Side-chain substitutions in a minibinder against HNH endonuclease

The target was an HNH endonuclease, with the sequence: MVDKRKLNEKKFKNWEEFEWGRRYWYEVEGKLGWKARYVKEVDINENTLRFYQEIYDNDGRQIEVHHKYPIDEGHIRLKDKT

The starting minibinder was: QEELIQRGKIAASIYPDLPVERAEVVSIVRRREGDIYTDYVNYRVTFESGTVKNFFDIIREPVSPEELNQ

Predicted complex (target, then binder):
Amino acid sequence: MVDKRKLNEKKFKNWEEFEWGRRYWYEVEGKLGWKARYVKEVDINENTLRFYQEIYDNDGRQIEVHHKYPIDEGHIRLKDKT
Amino acid sequence: QEELIQRGKIAASIYPDLPVERAEVVSIVRRREGDIYTDYVNYRVTFESGTVKNFFDIIREPVSPEELNQ
């Protein structure tokens, strides 16, 4: 059996632990200072709970989210928040 | 580009939880929506097991100020 935890650590390179499981993420540089962050959340048994993409603008503000798992909702543009 | 290959490898993480050997970009279709480009990318991912699967990703990029003024 493949060690899912080691596999996720290698694929995403970044993670944080919580009581419910782990959040992994991988950042990709976009154009004009934008960034994308691919996020995978798993439970304590490493079963996938959620997979989504976050888009950040050149000020570091999250401007979109695209939930891909369990239901693909497409890209959602977030409003500015104070 | 190397960034596209990395995105393809990450996209494969959603369905099978298997070690990836490589990813290839099969196609890219770009649409412009005002101040944003949307790229629909099809990847072909080969896993270390030899299994090959296709994955889609959507990439959002800003339209440059120069392009907005044209």

All structures and binding outcomes described here were computed, and none was measured.

Step 1. Ala11Leu enlarged a residue in the binder's first helix that had no steady contact with the target. Once it was introduced, the design became a tighter binder in the prediction, and the substitution was kept. Leu11 packed against the target's Tyr38, Phe51 and Lys68, probably filling a hydrophobic space that alanine was too short to reach. Nearby contacts shifted too, with binder Asp17 moving its salt bridge from target Lys40 to Lys4.

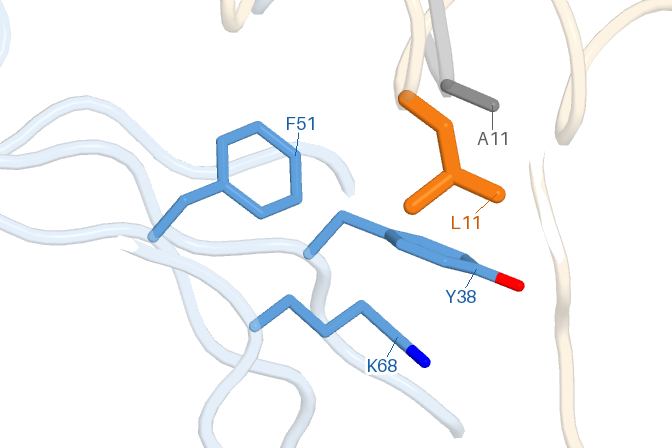
Ala11Leu, with the old side chain in gray, the new one in orange, and target Tyr38, Phe51 and Lys68 in blue. The close-ups each come from a single predicted structure, whose polar contacts are dashed; the text goes by what most predictions agree on, which may be fewer bonds.

Step 2. Ile10Glu was paired with Ser64Gly. Ile10, in the first helix, lay against target Lys11, Phe12, Tyr26 and Tyr38, while the loop residue Ser64 only grazed target Leu32. This variant was predicted to be a far weaker binder than the best design so far and was dropped. It could not be placed reliably on the target. Burying a carboxylate among aromatic rings is a likely cause, although the two substitutions were not separated.

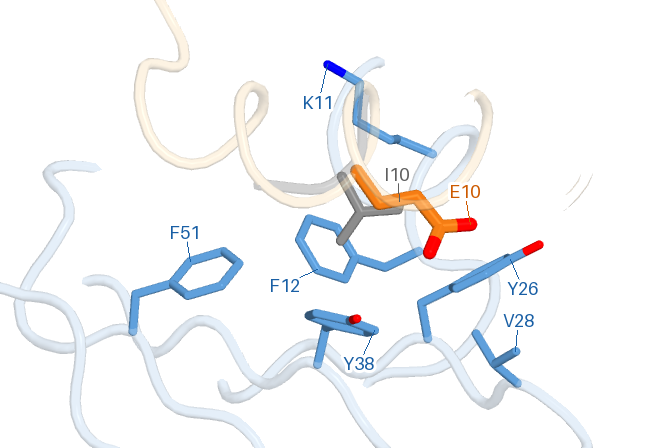
Ile10Glu laid onto the earlier design's pose, with target Lys11, Phe12, Tyr26, Val28, Tyr38 and Phe51.

Step 3. Asp57Val changed a residue in the binder's third strand that packed against target Tyr38 and hydrogen-bonded to it. Predicted binding after this substitution was much weaker, so Asp57 stayed. No trustworthy structure of the complex emerged, but a valine side chain cannot form hydrogen bonds, which suggests that the carboxylate's polar interactions mattered.

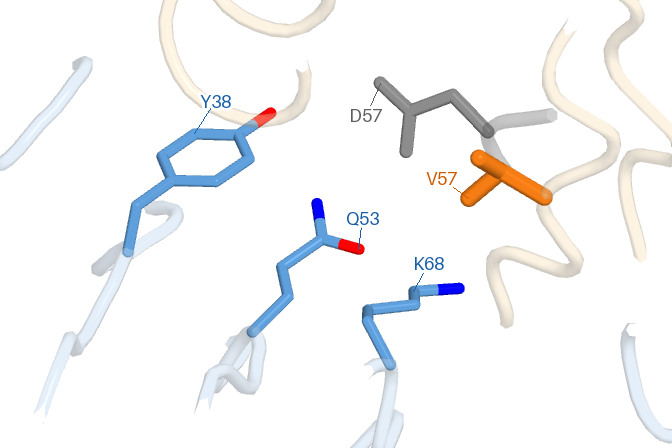
Asp57Val beside target Tyr38, Gln53 and Lys68.

Step 4. Arg7Glu reversed a charge in the first helix, where arginine rested on target Val28 and Tyr38 and hydrogen-bonded to the tyrosine. In this variant, the modelled association with the target was weaker than in the best design so far, and Arg7 was retained. Glu7 made the same kinds of contact, but binder Asp57 lost its packing on target Tyr38, and backbone hydrogen bonds linking the binder to target Thr48 and Gln53 disappeared. The shorter, acidic side chain may have changed how the binder was seated.

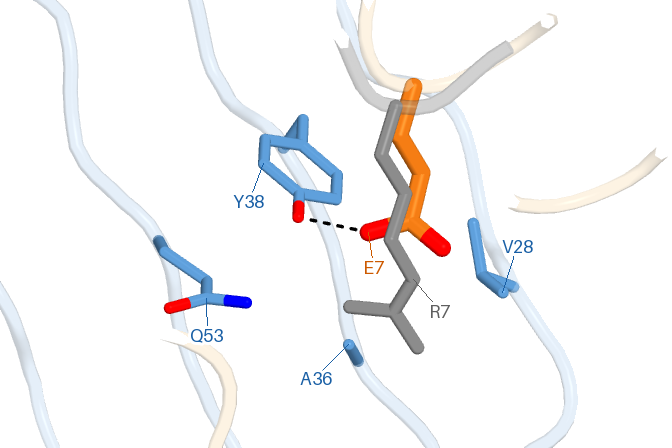
Arg7Glu with target Val28, Ala36, Tyr38 and Gln53.

Step 5. Glu61Met removed a charge from a third-strand residue that leaned on target Lys31. With methionine in place, the design was predicted to bind neither more tightly nor more weakly, and the substitution was not adopted. Met61 leaned on the same lysine, so this contact probably depended little on charge.

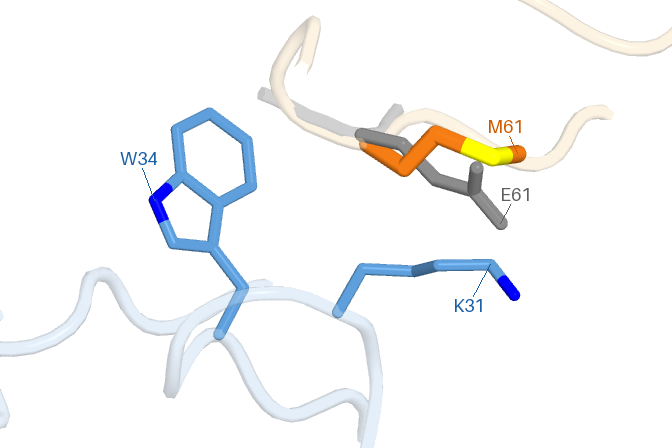
Glu61Met near target Lys31 and Trp34.

Step 6. Glu3Ile and Arg60Met were made together. Glu3, in the first helix, touched target Val28, while Arg60, in the third strand, packed against target Ile55 and Glu64 and formed a salt bridge with the latter. The variant was computed to be a much weaker binder than the best design so far and was discarded. Its position on the target was uncertain. Methionine cannot form the salt bridge, which is a plausible cause, but Ile3 may have contributed.

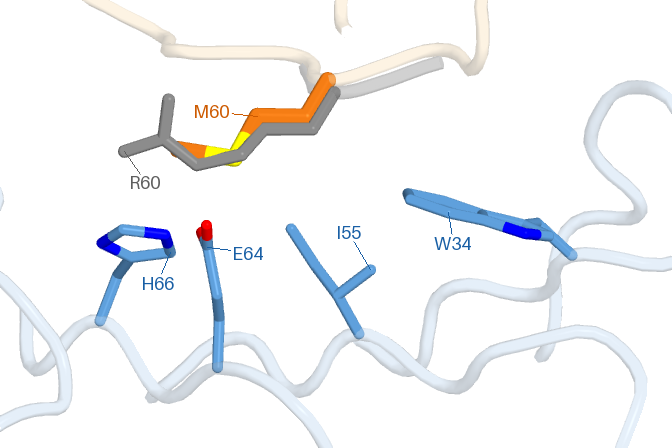
Arg60Met superimposed on the earlier design's pose, with target Trp34, Ile55, Glu64 and His66.

Step 7. Gln6Asn shortened a first-helix residue that lay against target Tyr26, and Pro19Phe replaced a loop residue that by then had no steady target contact. Binding after the two substitutions was predicted to be stronger, and both were carried forward. Asn6 hardly reached Tyr26, whereas Phe19 settled onto target Val2 and Leu7, and binder Ser13 gained a hydrogen bond to target Lys40. Covering two aliphatic side chains with a ring could explain the gain, though this step alone could not assign the credit.

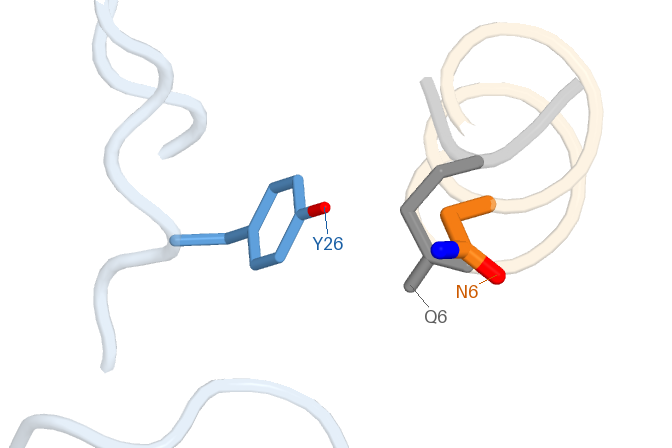
Gln6Asn next to target Tyr26.

Step 8. Ile58Ser put a small polar residue into the third strand, where isoleucine had packed against target His75. In this variant, the predicted hold on the target was stronger than in the best design so far, and the serine was kept. Ser58 hydrogen-bonded to target His66 and His75 and added a backbone hydrogen bond to His75. Binder Asp35 gained a salt bridge with target Arg77, while binder Arg60 lost its packing on target Glu64. The histidines appeared to suit a hydroxyl partner better than a branched hydrocarbon.

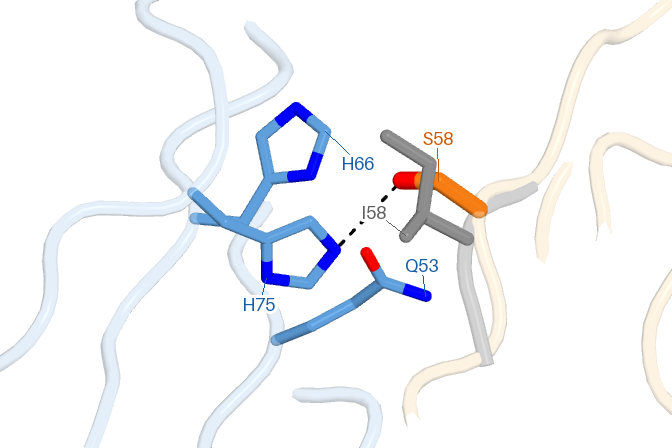
Ile58Ser with target Gln53, His66 and His75.

Step 9. Asp57Phe placed a ring where the aspartate now hydrogen-bonded to both Tyr38 and Gln53 of the target and still packed against Tyr38. Once it was introduced, the design became a far weaker binder in the model, and it was set aside. Phe57 made none of those contacts and only brushed target Lys68, and binder Ser58 lost its backbone hydrogen bond to target His75. The ring apparently offered nothing to replace the polar network.

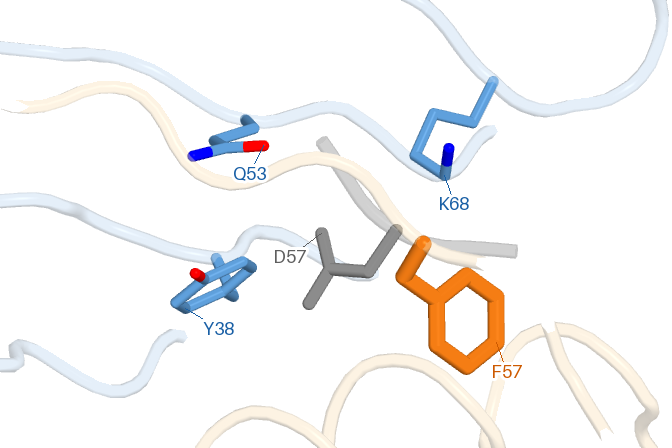
Asp57Phe beside target Tyr38, Gln53 and Lys68.

Step 10. Asp57Arg exchanged the same partner of target Tyr38 and Gln53 for a long, positive side chain. The variant was predicted to be a far weaker binder than the best design so far, and Asp57 again stayed. There was no reliable binding mode to inspect. Arginine can donate hydrogen bonds, so polarity alone seemed insufficient, and this site near target Lys68 probably favors a short, negatively charged acceptor.

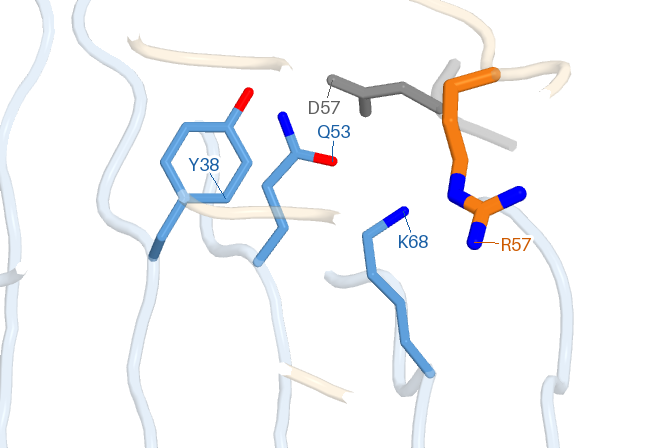
Asp57Arg with target Tyr38, Gln53 and Lys68.

Step 11. Ile14Gln altered a first-helix residue that packed against target Phe51 and Tyr69 and made a backbone hydrogen bond to target Thr48. Computed binding after the substitution was much weaker, and the isoleucine was retained. Gln14 kept the Thr48 and Phe51 contacts but lost Tyr69, and binder Ser13 lost a hydrogen bond to target Lys40. A polar amide was presumably a poor match for the two aromatic rings.

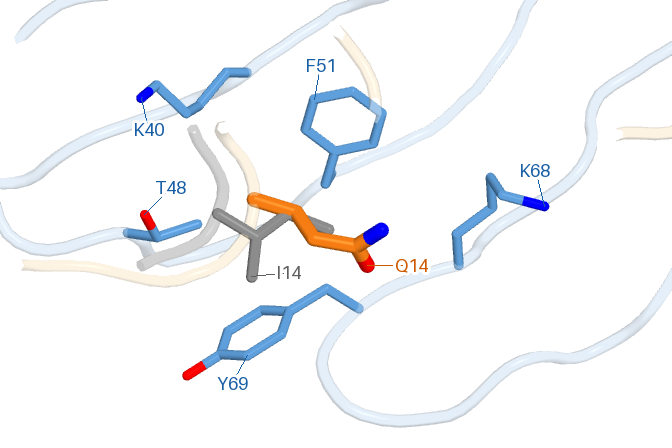
Ile14Gln among target Lys40, Thr48, Phe51, Lys68 and Tyr69.

Step 12. Arg7Lys came with Arg60Glu. Arg7 lay on target Val28 and Tyr38, hydrogen-bonding to the latter, while Arg60 touched target Ile55 and His75 and formed its salt bridge with Glu64, close to the target's own Arg77. In this variant, the modelled interaction was far weaker than in the best design so far, and neither substitution was kept. Lys7 preserved the packing but not the hydrogen bond. Glu60 lay against target Trp34 and Glu64, bringing two acids together, and binder Asp35 lost its salt bridge to Arg77. Repulsion probably contributed, but its share could not be separated from that of Lys7.

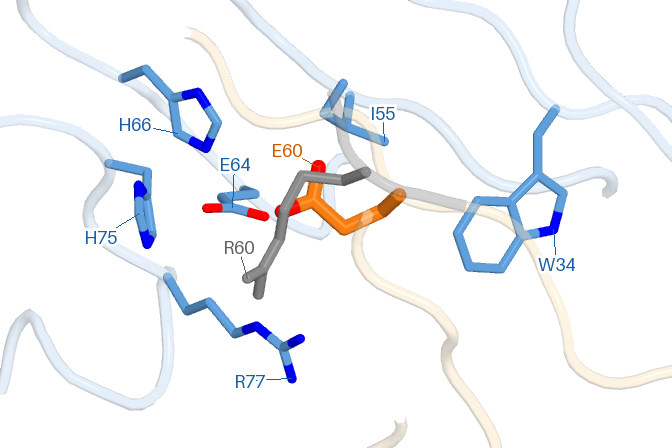
Arg60Glu with target Trp34, Ile55, Glu64, His66, His75 and Arg77.

Step 13. Asn6Arg lengthened a first-helix residue that only skimmed target Tyr26. Once arginine was introduced, the design was expected to be neither a tighter nor a weaker binder, so Asn6 remained. Arg6 made equally little contact with Tyr26, suggesting a peripheral position with some tolerance for size and charge.

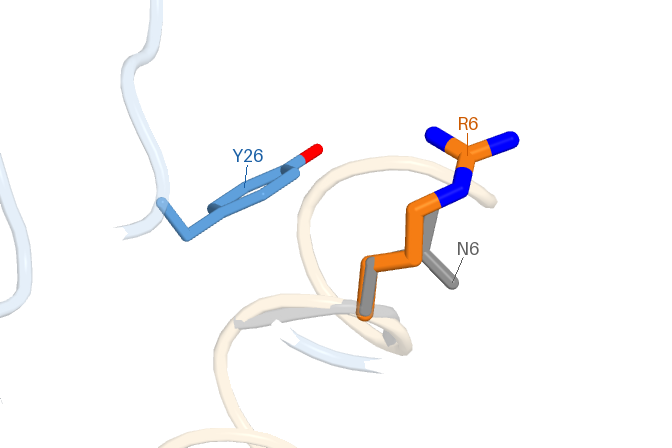
Asn6Arg next to target Tyr26.

Step 14. Phe19Ala removed the ring that the binder's loop laid over target Val2 and Leu7. The variant was a weaker binder than the best design so far in the prediction, and Phe19 stayed. Ala19 had no lasting contact with the target. This isolated the phenyl ring and supported the idea that its packing had helped in step 7.

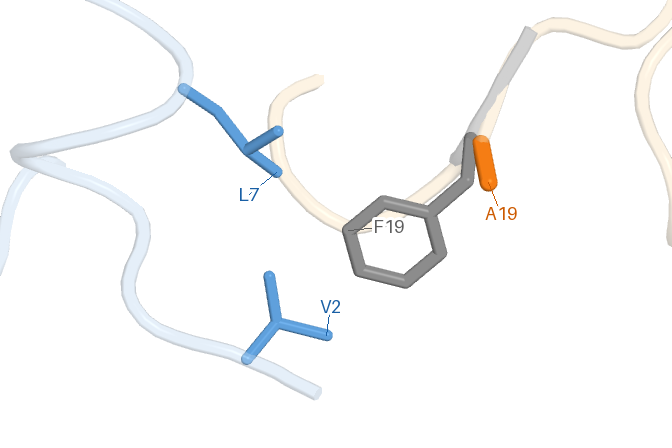
Phe19Ala opposite target Val2 and Leu7.

Step 15. Glu3Pro changed a residue near the start of the first helix that now hydrogen-bonded to target Tyr26 and packed against Tyr26 and Val28. Predicted binding afterwards was about the same, and Glu3 was left in place. Pro3 made no steady target contact, so those interactions seemed dispensable, and proline is often tolerated in a helix's first turn. This pointed toward Arg60Met as the larger problem in step 6, without proving it.

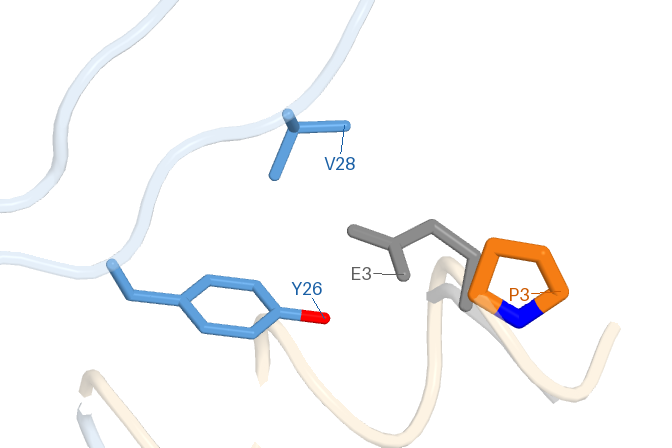
Glu3Pro near target Tyr26 and Val28.

Step 16. Lys9Tyr put an aromatic residue at a first-helix position in marginal contact with target Lys11. In this variant, the computed association was weaker than in the best design so far, and the lysine was retained. Tyr9 also scarcely touched the target's Lys11, while binder Phe19 lost its packing on target Leu7. The effect may have been indirect, since the contacts at position 9 did not explain it.

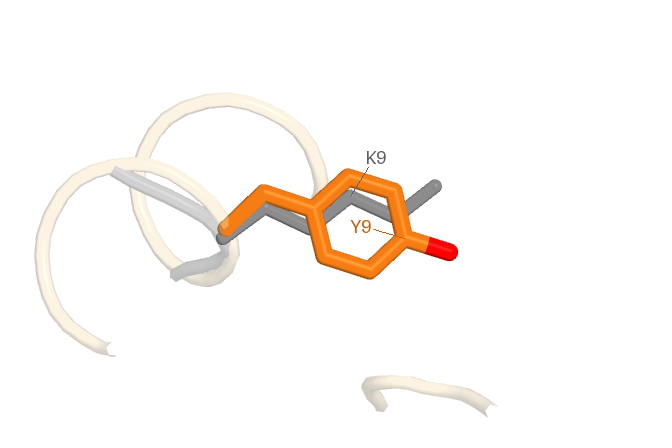
Lys9Tyr, with no target residue close enough to be drawn.

Step 17. Ile36Tyr, in the second strand, was combined with Ile59Leu, in the third. Ile36 packed against target Trp34, and Ile59 only grazed target Tyr38. With both introduced, the design became a much weaker binder in the prediction, and the pair was dropped. Tyr36 kept the Trp34 contact and added packing and a hydrogen bond with target Arg77, while Leu59 still grazed Tyr38. Binder Ser58, however, lost a hydrogen bond to target His75. Either substitution might have disturbed the strands, but the contacts did not clearly account for so large a loss.

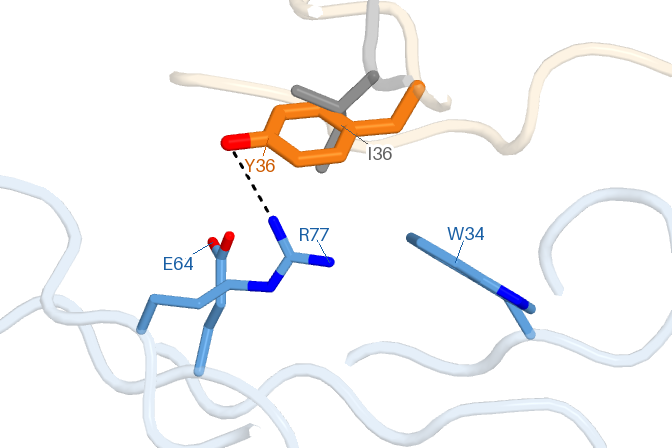
Ile36Tyr with target Trp34, Glu64 and Arg77.

Step 18. Ile10Leu was made with Pro16Ala. Ile10 sat among target Lys11, Phe12, Tyr26, Tyr38 and Phe51, while Pro16, in the loop after the helix, lightly touched target Lys4, Glu46, Asn47 and Thr48. The variant was predicted to be a far weaker binder than the best design so far and was not kept. Leu10 lost only the Phe51 contact, Ala16 had no steady partner, and binder Arg60 regained packing on target Glu64. A poorer fit of leucine, a loop loosened by the loss of proline, or both could have been responsible.

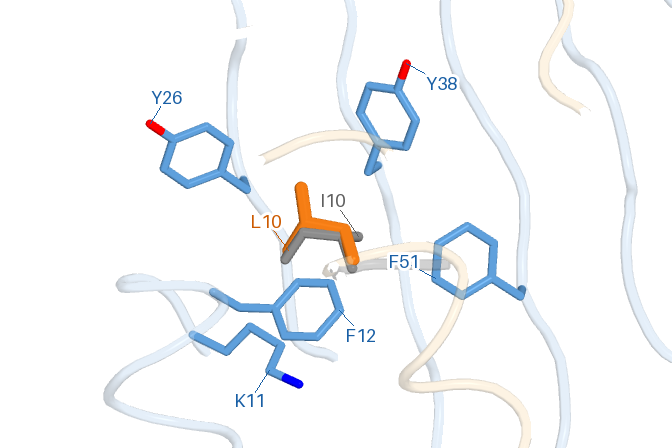
Ile10Leu among target Lys11, Phe12, Tyr26, Tyr38 and Phe51.

The best design overall was the one from step 8, carrying Gln6Asn, Ala11Leu, Pro19Phe and Ile58Ser. It was predicted to bind far better than the starting design, and its interface was modelled with confidence. Its sequence was: QEELINRGKILASIYPDLFVERAEVVSIVRRREGDIYTDYVNYRVTFESGTVKNFFDSIREPVSPEELNQ

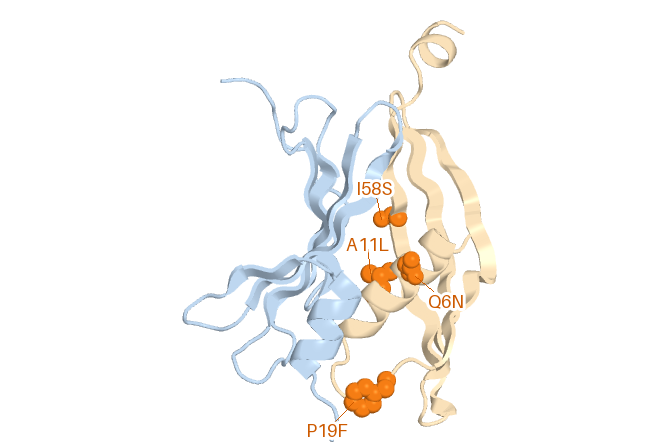
The whole final complex, with the target in pale blue, the binder in pale orange and the side chains that differ from the start as orange spheres.

Against this target, the predictions favor a binder helix that presents aliphatic side chains to the target's Phe12, Tyr26, Tyr38, Phe51 and Tyr69. Single substitutions supported binder Leu11 and Ile14, while the case for Ile10 rested on paired ones. They also favor arginine over glutamate at binder position 7, and a large hydrophobic residue such as phenylalanine at 19 to cover target Val2 and Leu7.

Along the binder's third strand, the predictions favor polar partners: aspartate at 57 for target Tyr38 and Gln53, serine at 58 for target His66 and His75, and probably arginine at 60 for target Glu64, though that position was never varied alone. Binder positions 3, 6 and 61 each tolerated a substitution without gaining from it. The predictions argue against valine, phenylalanine or arginine at 57, glutamine at 14 and tyrosine at 9, and, less directly, against an acid at 10 or 60. They also disfavor the pairs Ile36Tyr with Ile59Leu and Ile10Leu with Pro16Ala, even though the first added contacts and the second preserved most of them.